User: What surface of the ribbon-helix-helix CopG family protein from Sphingomonadaceae does this minibinder cover?

Target: MNKPIIQRSVRFEADQIARLDAIAADQKRSFADLLRLVIVEYLEGHRAQSDSQLRLARVTEYAQAALDTIILEQHPEHREKIVAETARRMERYHAAR

Starting binder: NDAGGTRAQRLRRFLIGLYRLVAANLAVVKRERRDHPGNSDFYSYKIFRFEDILFQLRFLLGL

Co-folded model of the target and the binder:
């Protein structure tokens, strides 16, 4: 059984279209073919990525909770320095965005 | 208490294990960011989080 094909109209910025047109030309494919490939890759990666994101979030929160507990109980003398360095890292991260 | 090593030795082994866990997952995040450019912001923030956690671990371990 053939899958239905559904049309939707989408507007892009001119710069985005120019970039996509150049990529499509380089790859010797139509704009529509390129867009469909990107969408398939996004959708397939999105599902697997959601599972990966959950696992990565679990690792992050476990590690942070363990560190917070250890620092409070065993190394309070380092807490101020760690907080200060984390603030500097956060500032750099947001400044680069 | 010295049973099974000192408390300090047990804590150090735990921190090293945690370091290895986070470092392995940092490598995964970097690969996934490269492979999934549509979600680059999420992975970039996660990389920042993992690198900050590794900093804290290196600081506590004296590395």

Advisor: It covers a largely helical surface, with a hydrophobic stretch from target L56 to I71 and a more charged one from H78 to Y93. Both binder helices meet the former, and the second helix also lies along the latter. All structures and outcomes here are computed, and none is confirmed by experiment.

User: Each round changes the template, meaning the best design so far. How does N25I/S44L fare?

Advisor: It scores below the start. Binder N25 rests on target L56 and V59, while S44 grazes target Y93. Both become hydrophobic, but the variant has no reliable modelled position, and neither change can be singled out.

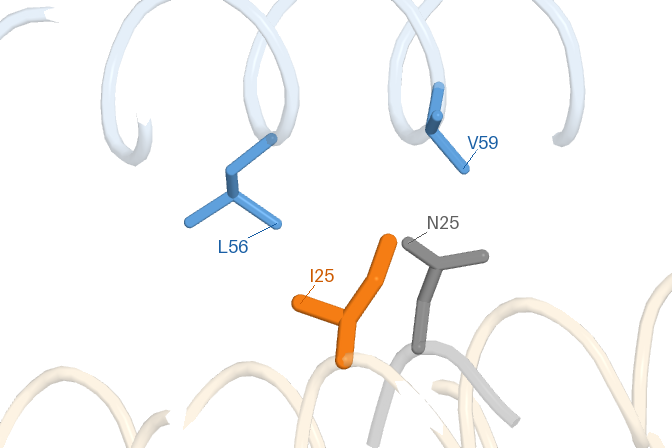
N25I beside target L56 and V59, with the old side chain gray, the new one orange and target residues blue. Here and below, any dashes link polar atoms that lie close in one sampled model; the text counts only contacts that most of the models share.

User: What about L60R?

Advisor: Predicted binding is reduced. Binder L60, late in the second helix, sits against target I71 and H75. The arginine's placement is uncertain, but its charge probably suits that isoleucine poorly.

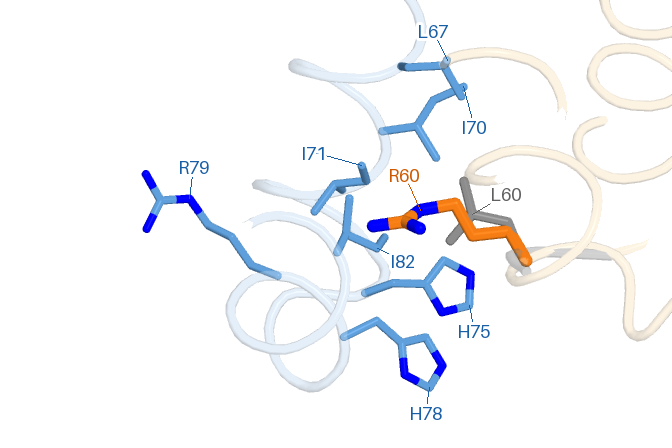
L60R overlaid on the template's pose, near target I71 and H75.

User: And F48L?

Advisor: This is expected to be a weaker binder. The binder's F48 ring lies against target R89, M90 and Y93. Leucine's contacts are unresolved, though a smaller, nonaromatic side chain may cover that patch less well.

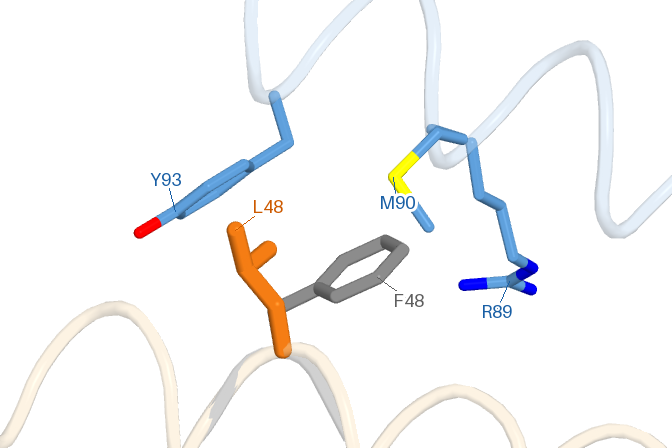
F48L overlaid on the template's pose, with target R89, M90 and Y93.

User: What does F42H/F48T do?

Advisor: It is predicted to diminish binding. It removes the same ring along with binder F42, which touches target Q53. No dependable arrangement emerges; lost packing is plausible, but the share due to F42H is unknown.

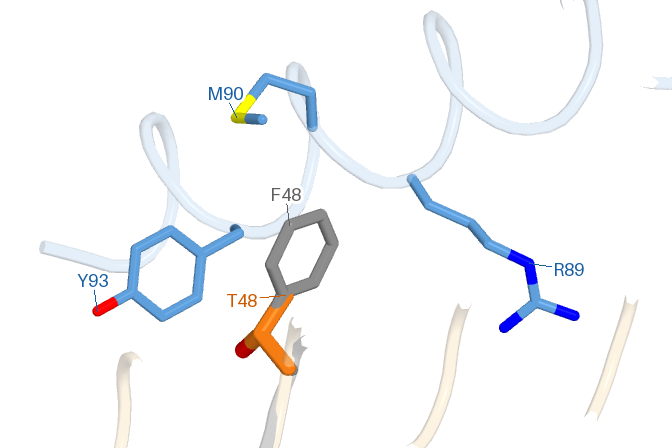
F48T placed on the template's pose, with target R89, M90 and Y93.

User: How about Q56D?

Advisor: It scores below the template. Binder Q56 leans on target L67 and I82. Aspartate cannot be placed with confidence, but it is shorter and charged, probably a poor match for these nonpolar neighbours.

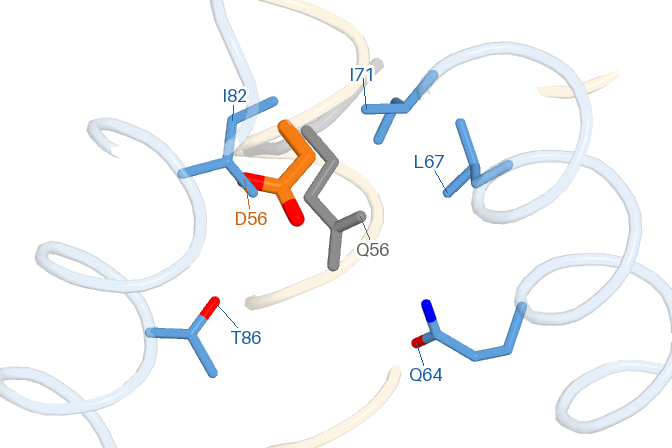
Q56D superimposed on the template's pose, among target Q64, L67 and I82.

User: What happens with F50W?

Advisor: Predicted binding is reduced. Binder F50 meets target L56, V59 and T60 in the hydrophobic stretch. The larger ring may crowd them, although the modelled complex is too uncertain to show it.

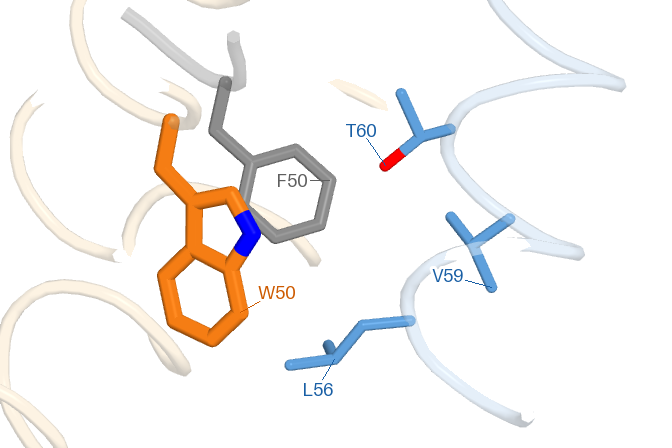
F50W beside target L56, V59 and T60.

User: And E32N/Y43A?

Advisor: The pair is predicted to diminish binding. Binder E32 hydrogen-bonds to target S52, and Y43 brushes target Q49 and L56. Shortening both could forfeit these contacts, but the new geometry is unresolved.

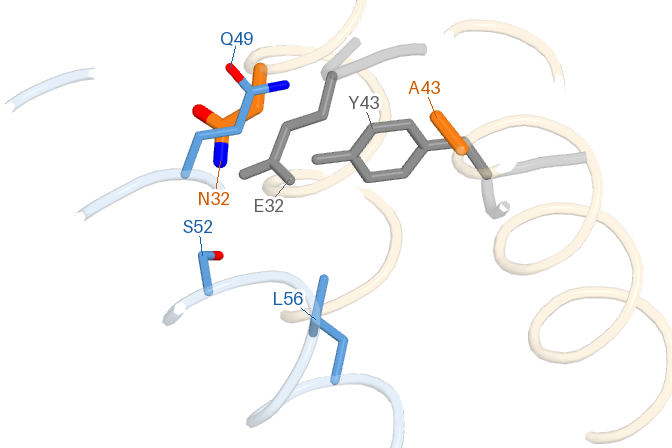
E32N/Y43A with target Q49, S52 and L56.

User: How does L57F compare?

Advisor: It scores below the template. Binder L57 nestles against target L67. With no trustworthy structure for the variant, a poor fit of the bulkier, rigid ring is only an inference.

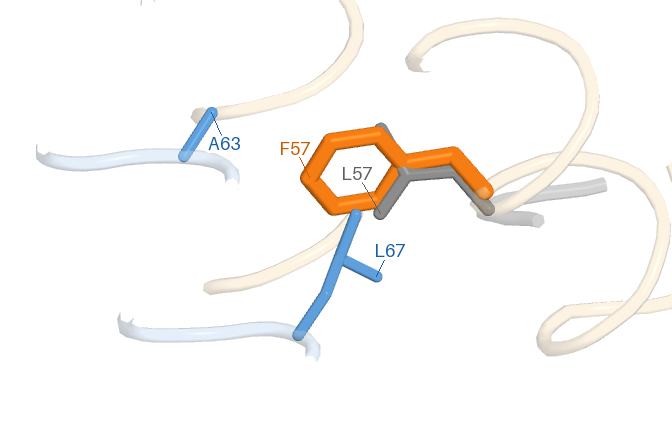
L57F beside target A63 and L67.

User: What about E32K?

Advisor: It is expected to be a weaker binder. The change reverses a charge on the first helix and replaces the hydrogen-bond partner of target S52. Lysine's contacts are unknown, but both rounds altering E32 are consistent with that bond helping the starting design.

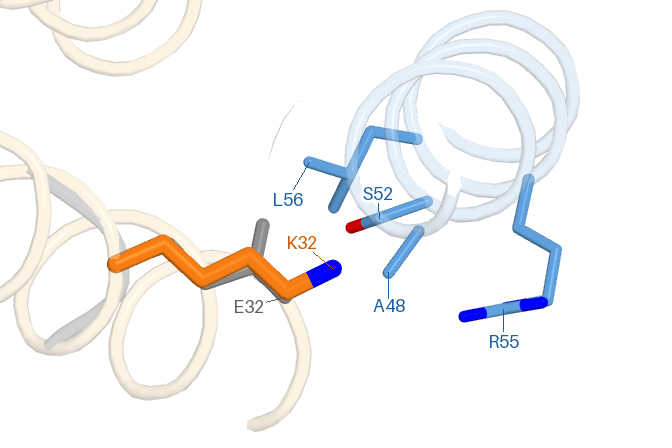
E32K overlaid on the template's pose, near target S52 and R55.

User: And F55W?

Advisor: Predicted binding is greatly improved, and this variant becomes the template. Binder F55 lies against target E85 and R89; tryptophan keeps both and also reaches target I82. Its broader ring probably bridges the isoleucine and the nonpolar stems of the charged residues.

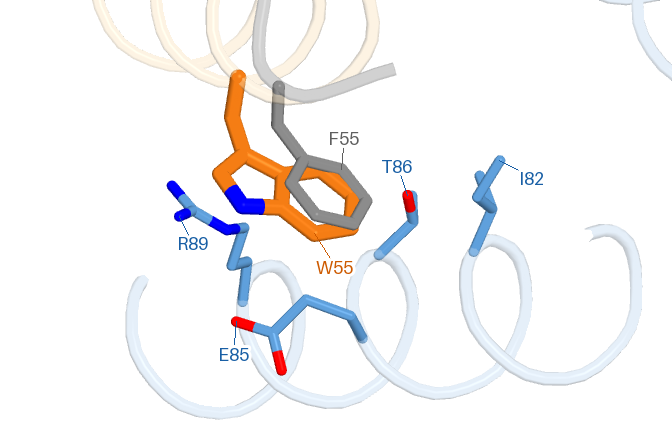
F55W with target I82, E85, T86 and R89.

User: What does F50K/W55N do?

Advisor: It scores far below the new template. A charge replaces the ring on target L56, V59 and T60, and a small amide replaces the ring on target I82, E85 and R89. The binder has no clear placement, plausibly because both patches lose their cover.

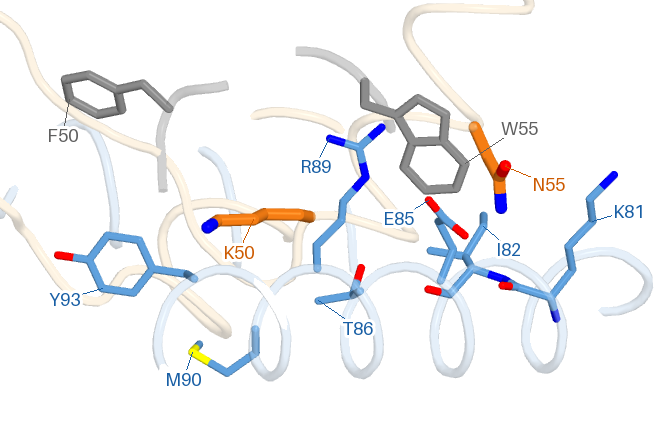
F50K/W55N placed on the template's pose, with target I82, E85 and R89.

User: How about Y45R/F48R?

Advisor: Predicted binding is sharply reduced. Both binder rings contact target M90 and Y93, with Y45 also making a backbone hydrogen bond to Y93 and F48 touching target R89. The arginines cannot be located reliably, but may sacrifice aromatic packing and repel R89.

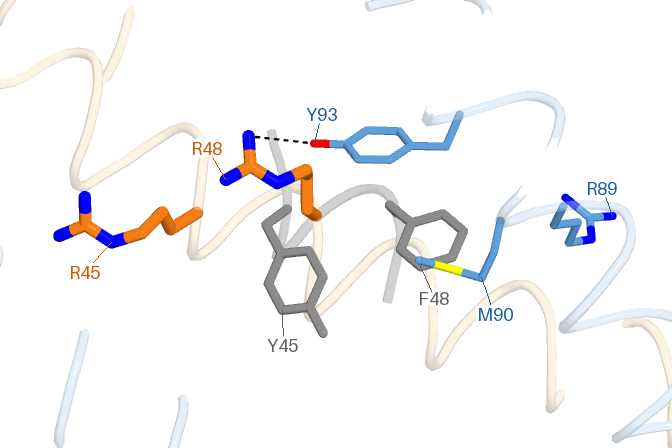
Y45R/F48R beside target R89, M90 and Y93.

User: And N39D/F50L?

Advisor: It scores below the template. In the binder's loop, residue 39 trades a hydrogen bond to target E41 for a salt bridge with target R47. Nearby, binder H36 loses target E41, and P37 loses target L34 and L37. Binder L50 only grazes target T60, whereas phenylalanine covers L56, V59 and T60. Either site could account for the decline.

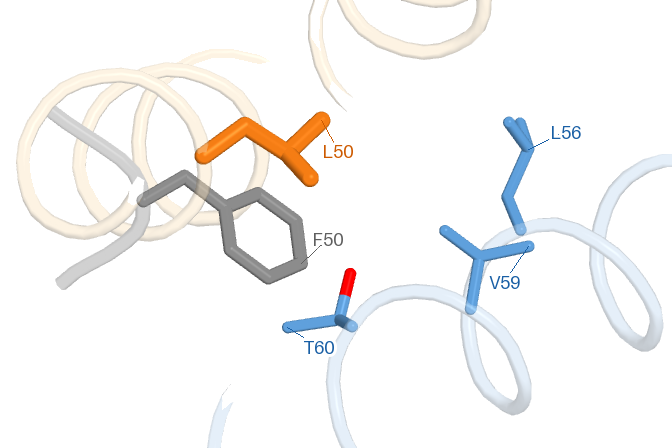
F50L with target L56, V59 and T60.

User: What happens with L11T?

Advisor: It is predicted to boost binding and is carried forward. On the first helix, threonine keeps leucine's contacts with target I70 and Q74 and adds a hydrogen bond to Q74. Binder R7 also gains contact with Q74, and binder L15 with I70. A small hydroxyl-bearing residue seems to suit this polar edge of the hydrophobic stretch.

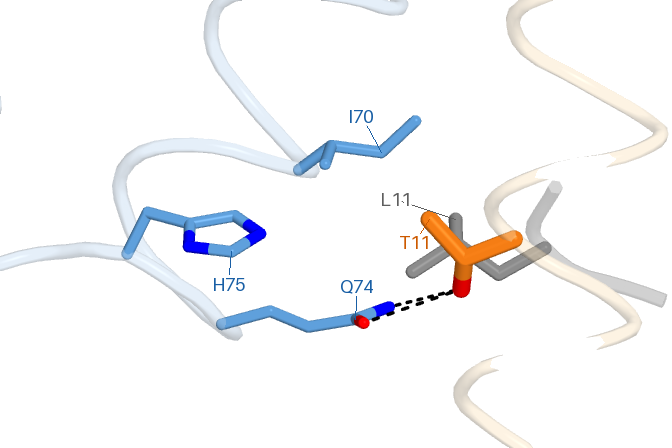
L11T beside target I70, Q74 and H75.

User: And R34L?

Advisor: Predicted binding is essentially unchanged, so the template stays. Neither side chain at this first-helix position touches the target consistently, which probably explains the indifference.

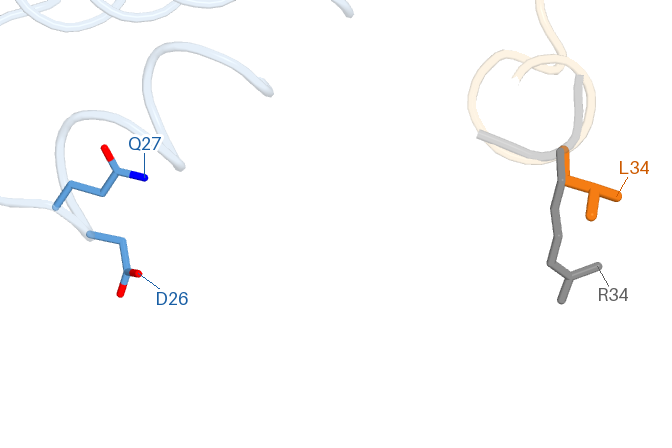
R34L with target D26 and Q27.

User: How does V29A/K46L fare?

Advisor: It is expected to be a stronger binder and becomes the template. Binder K46 touches target A57, while leucine reaches both A57 and L56. Alanine at binder position 29 retains little of valine's contact with target L56, but binder V28 now meets that residue. Hydrophobic repacking around L56 may explain the gain, though neither change is tested alone.

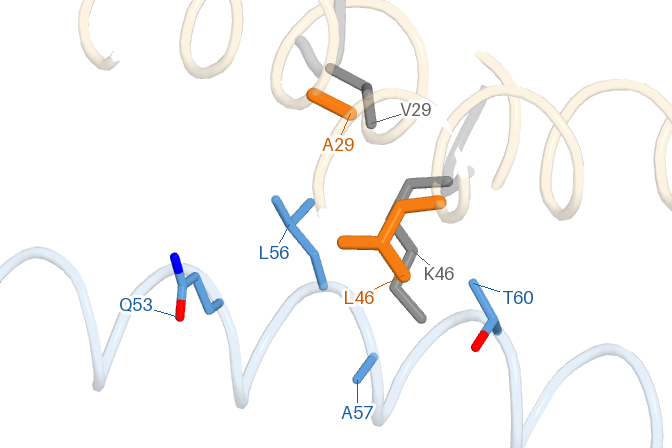
V29A/K46L among target Q53, L56, A57 and T60.

User: What about N25Q?

Advisor: It scores about level with the template and is not kept. The longer amide still rests on target L56 and V59. Binder L21 loses contact with target Y62, and binder N39 its hydrogen bond to target Q49, with no evident net cost.

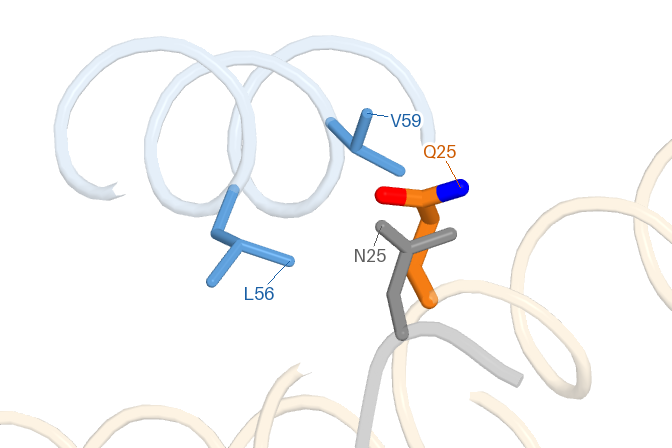
N25Q beside target L56 and V59.

User: And G38E/F50L?

Advisor: Predicted binding is about the same, leaving the template in place. Binder loop residue 38 goes from skimming target V38 and E41 to skimming Q49. Binder L50 holds target T60 but gives up L56 and V59. Other contacts shift: binder L46 gains target T60, I53 moves from target T60 to Q64, and Q56 switches its hydrogen bond from target Q64 to T86, while N39 loses its bond to target Q49. This rearrangement may offset the missing ring.

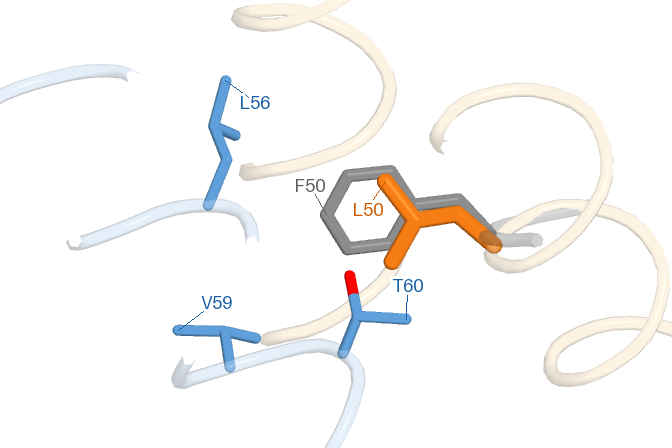
F50L near target L56, V59 and T60.

User: Which design ranks highest overall?

Advisor: The one carrying L11T/V29A/K46L/F55W, which scores far above the start and has a confidently predicted interface.

Its sequence: NDAGGTRAQRTRRFLIGLYRLVAANLAVAKRERRDHPGNSDFYSYLIFRFEDILWQLRFLLGL

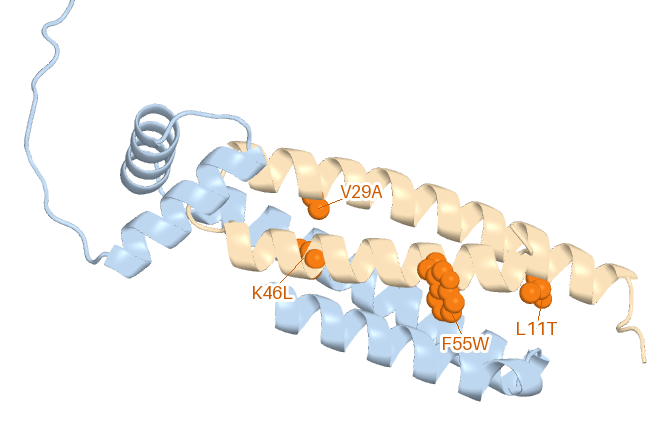
The whole final complex, with the target pale blue, the binder pale orange and side chains that differ from the start as orange spheres.

User: What does this target want from a binder?

Advisor: The predictions favor nonpolar cover from target L56 to I71, supplied by binder F14, L18, L21, F50, I53, L57 and L60, with L46 and A29 favored as a pair. Along target H78 to Y93 they favor aromatic rings, particularly tryptophan at binder position 55 and phenylalanine at 48, flanked by Y45 and F59. Several of these roles rest on modelled contacts alone. Polar side chains fit where they find partners, as binder T11 does with target Q74 and binder Q56 with target Q64, and either amide serves at position 25.

The predictions disfavor charges against hydrophobic patches, as in L60R and Q56D, and swapping pairs of interface rings for polar residues. Extra bulk depends on the site: it is favored at binder position 55 but not at 50 or 57, while the smaller leucine at 50 is tolerated in one of its two combinations.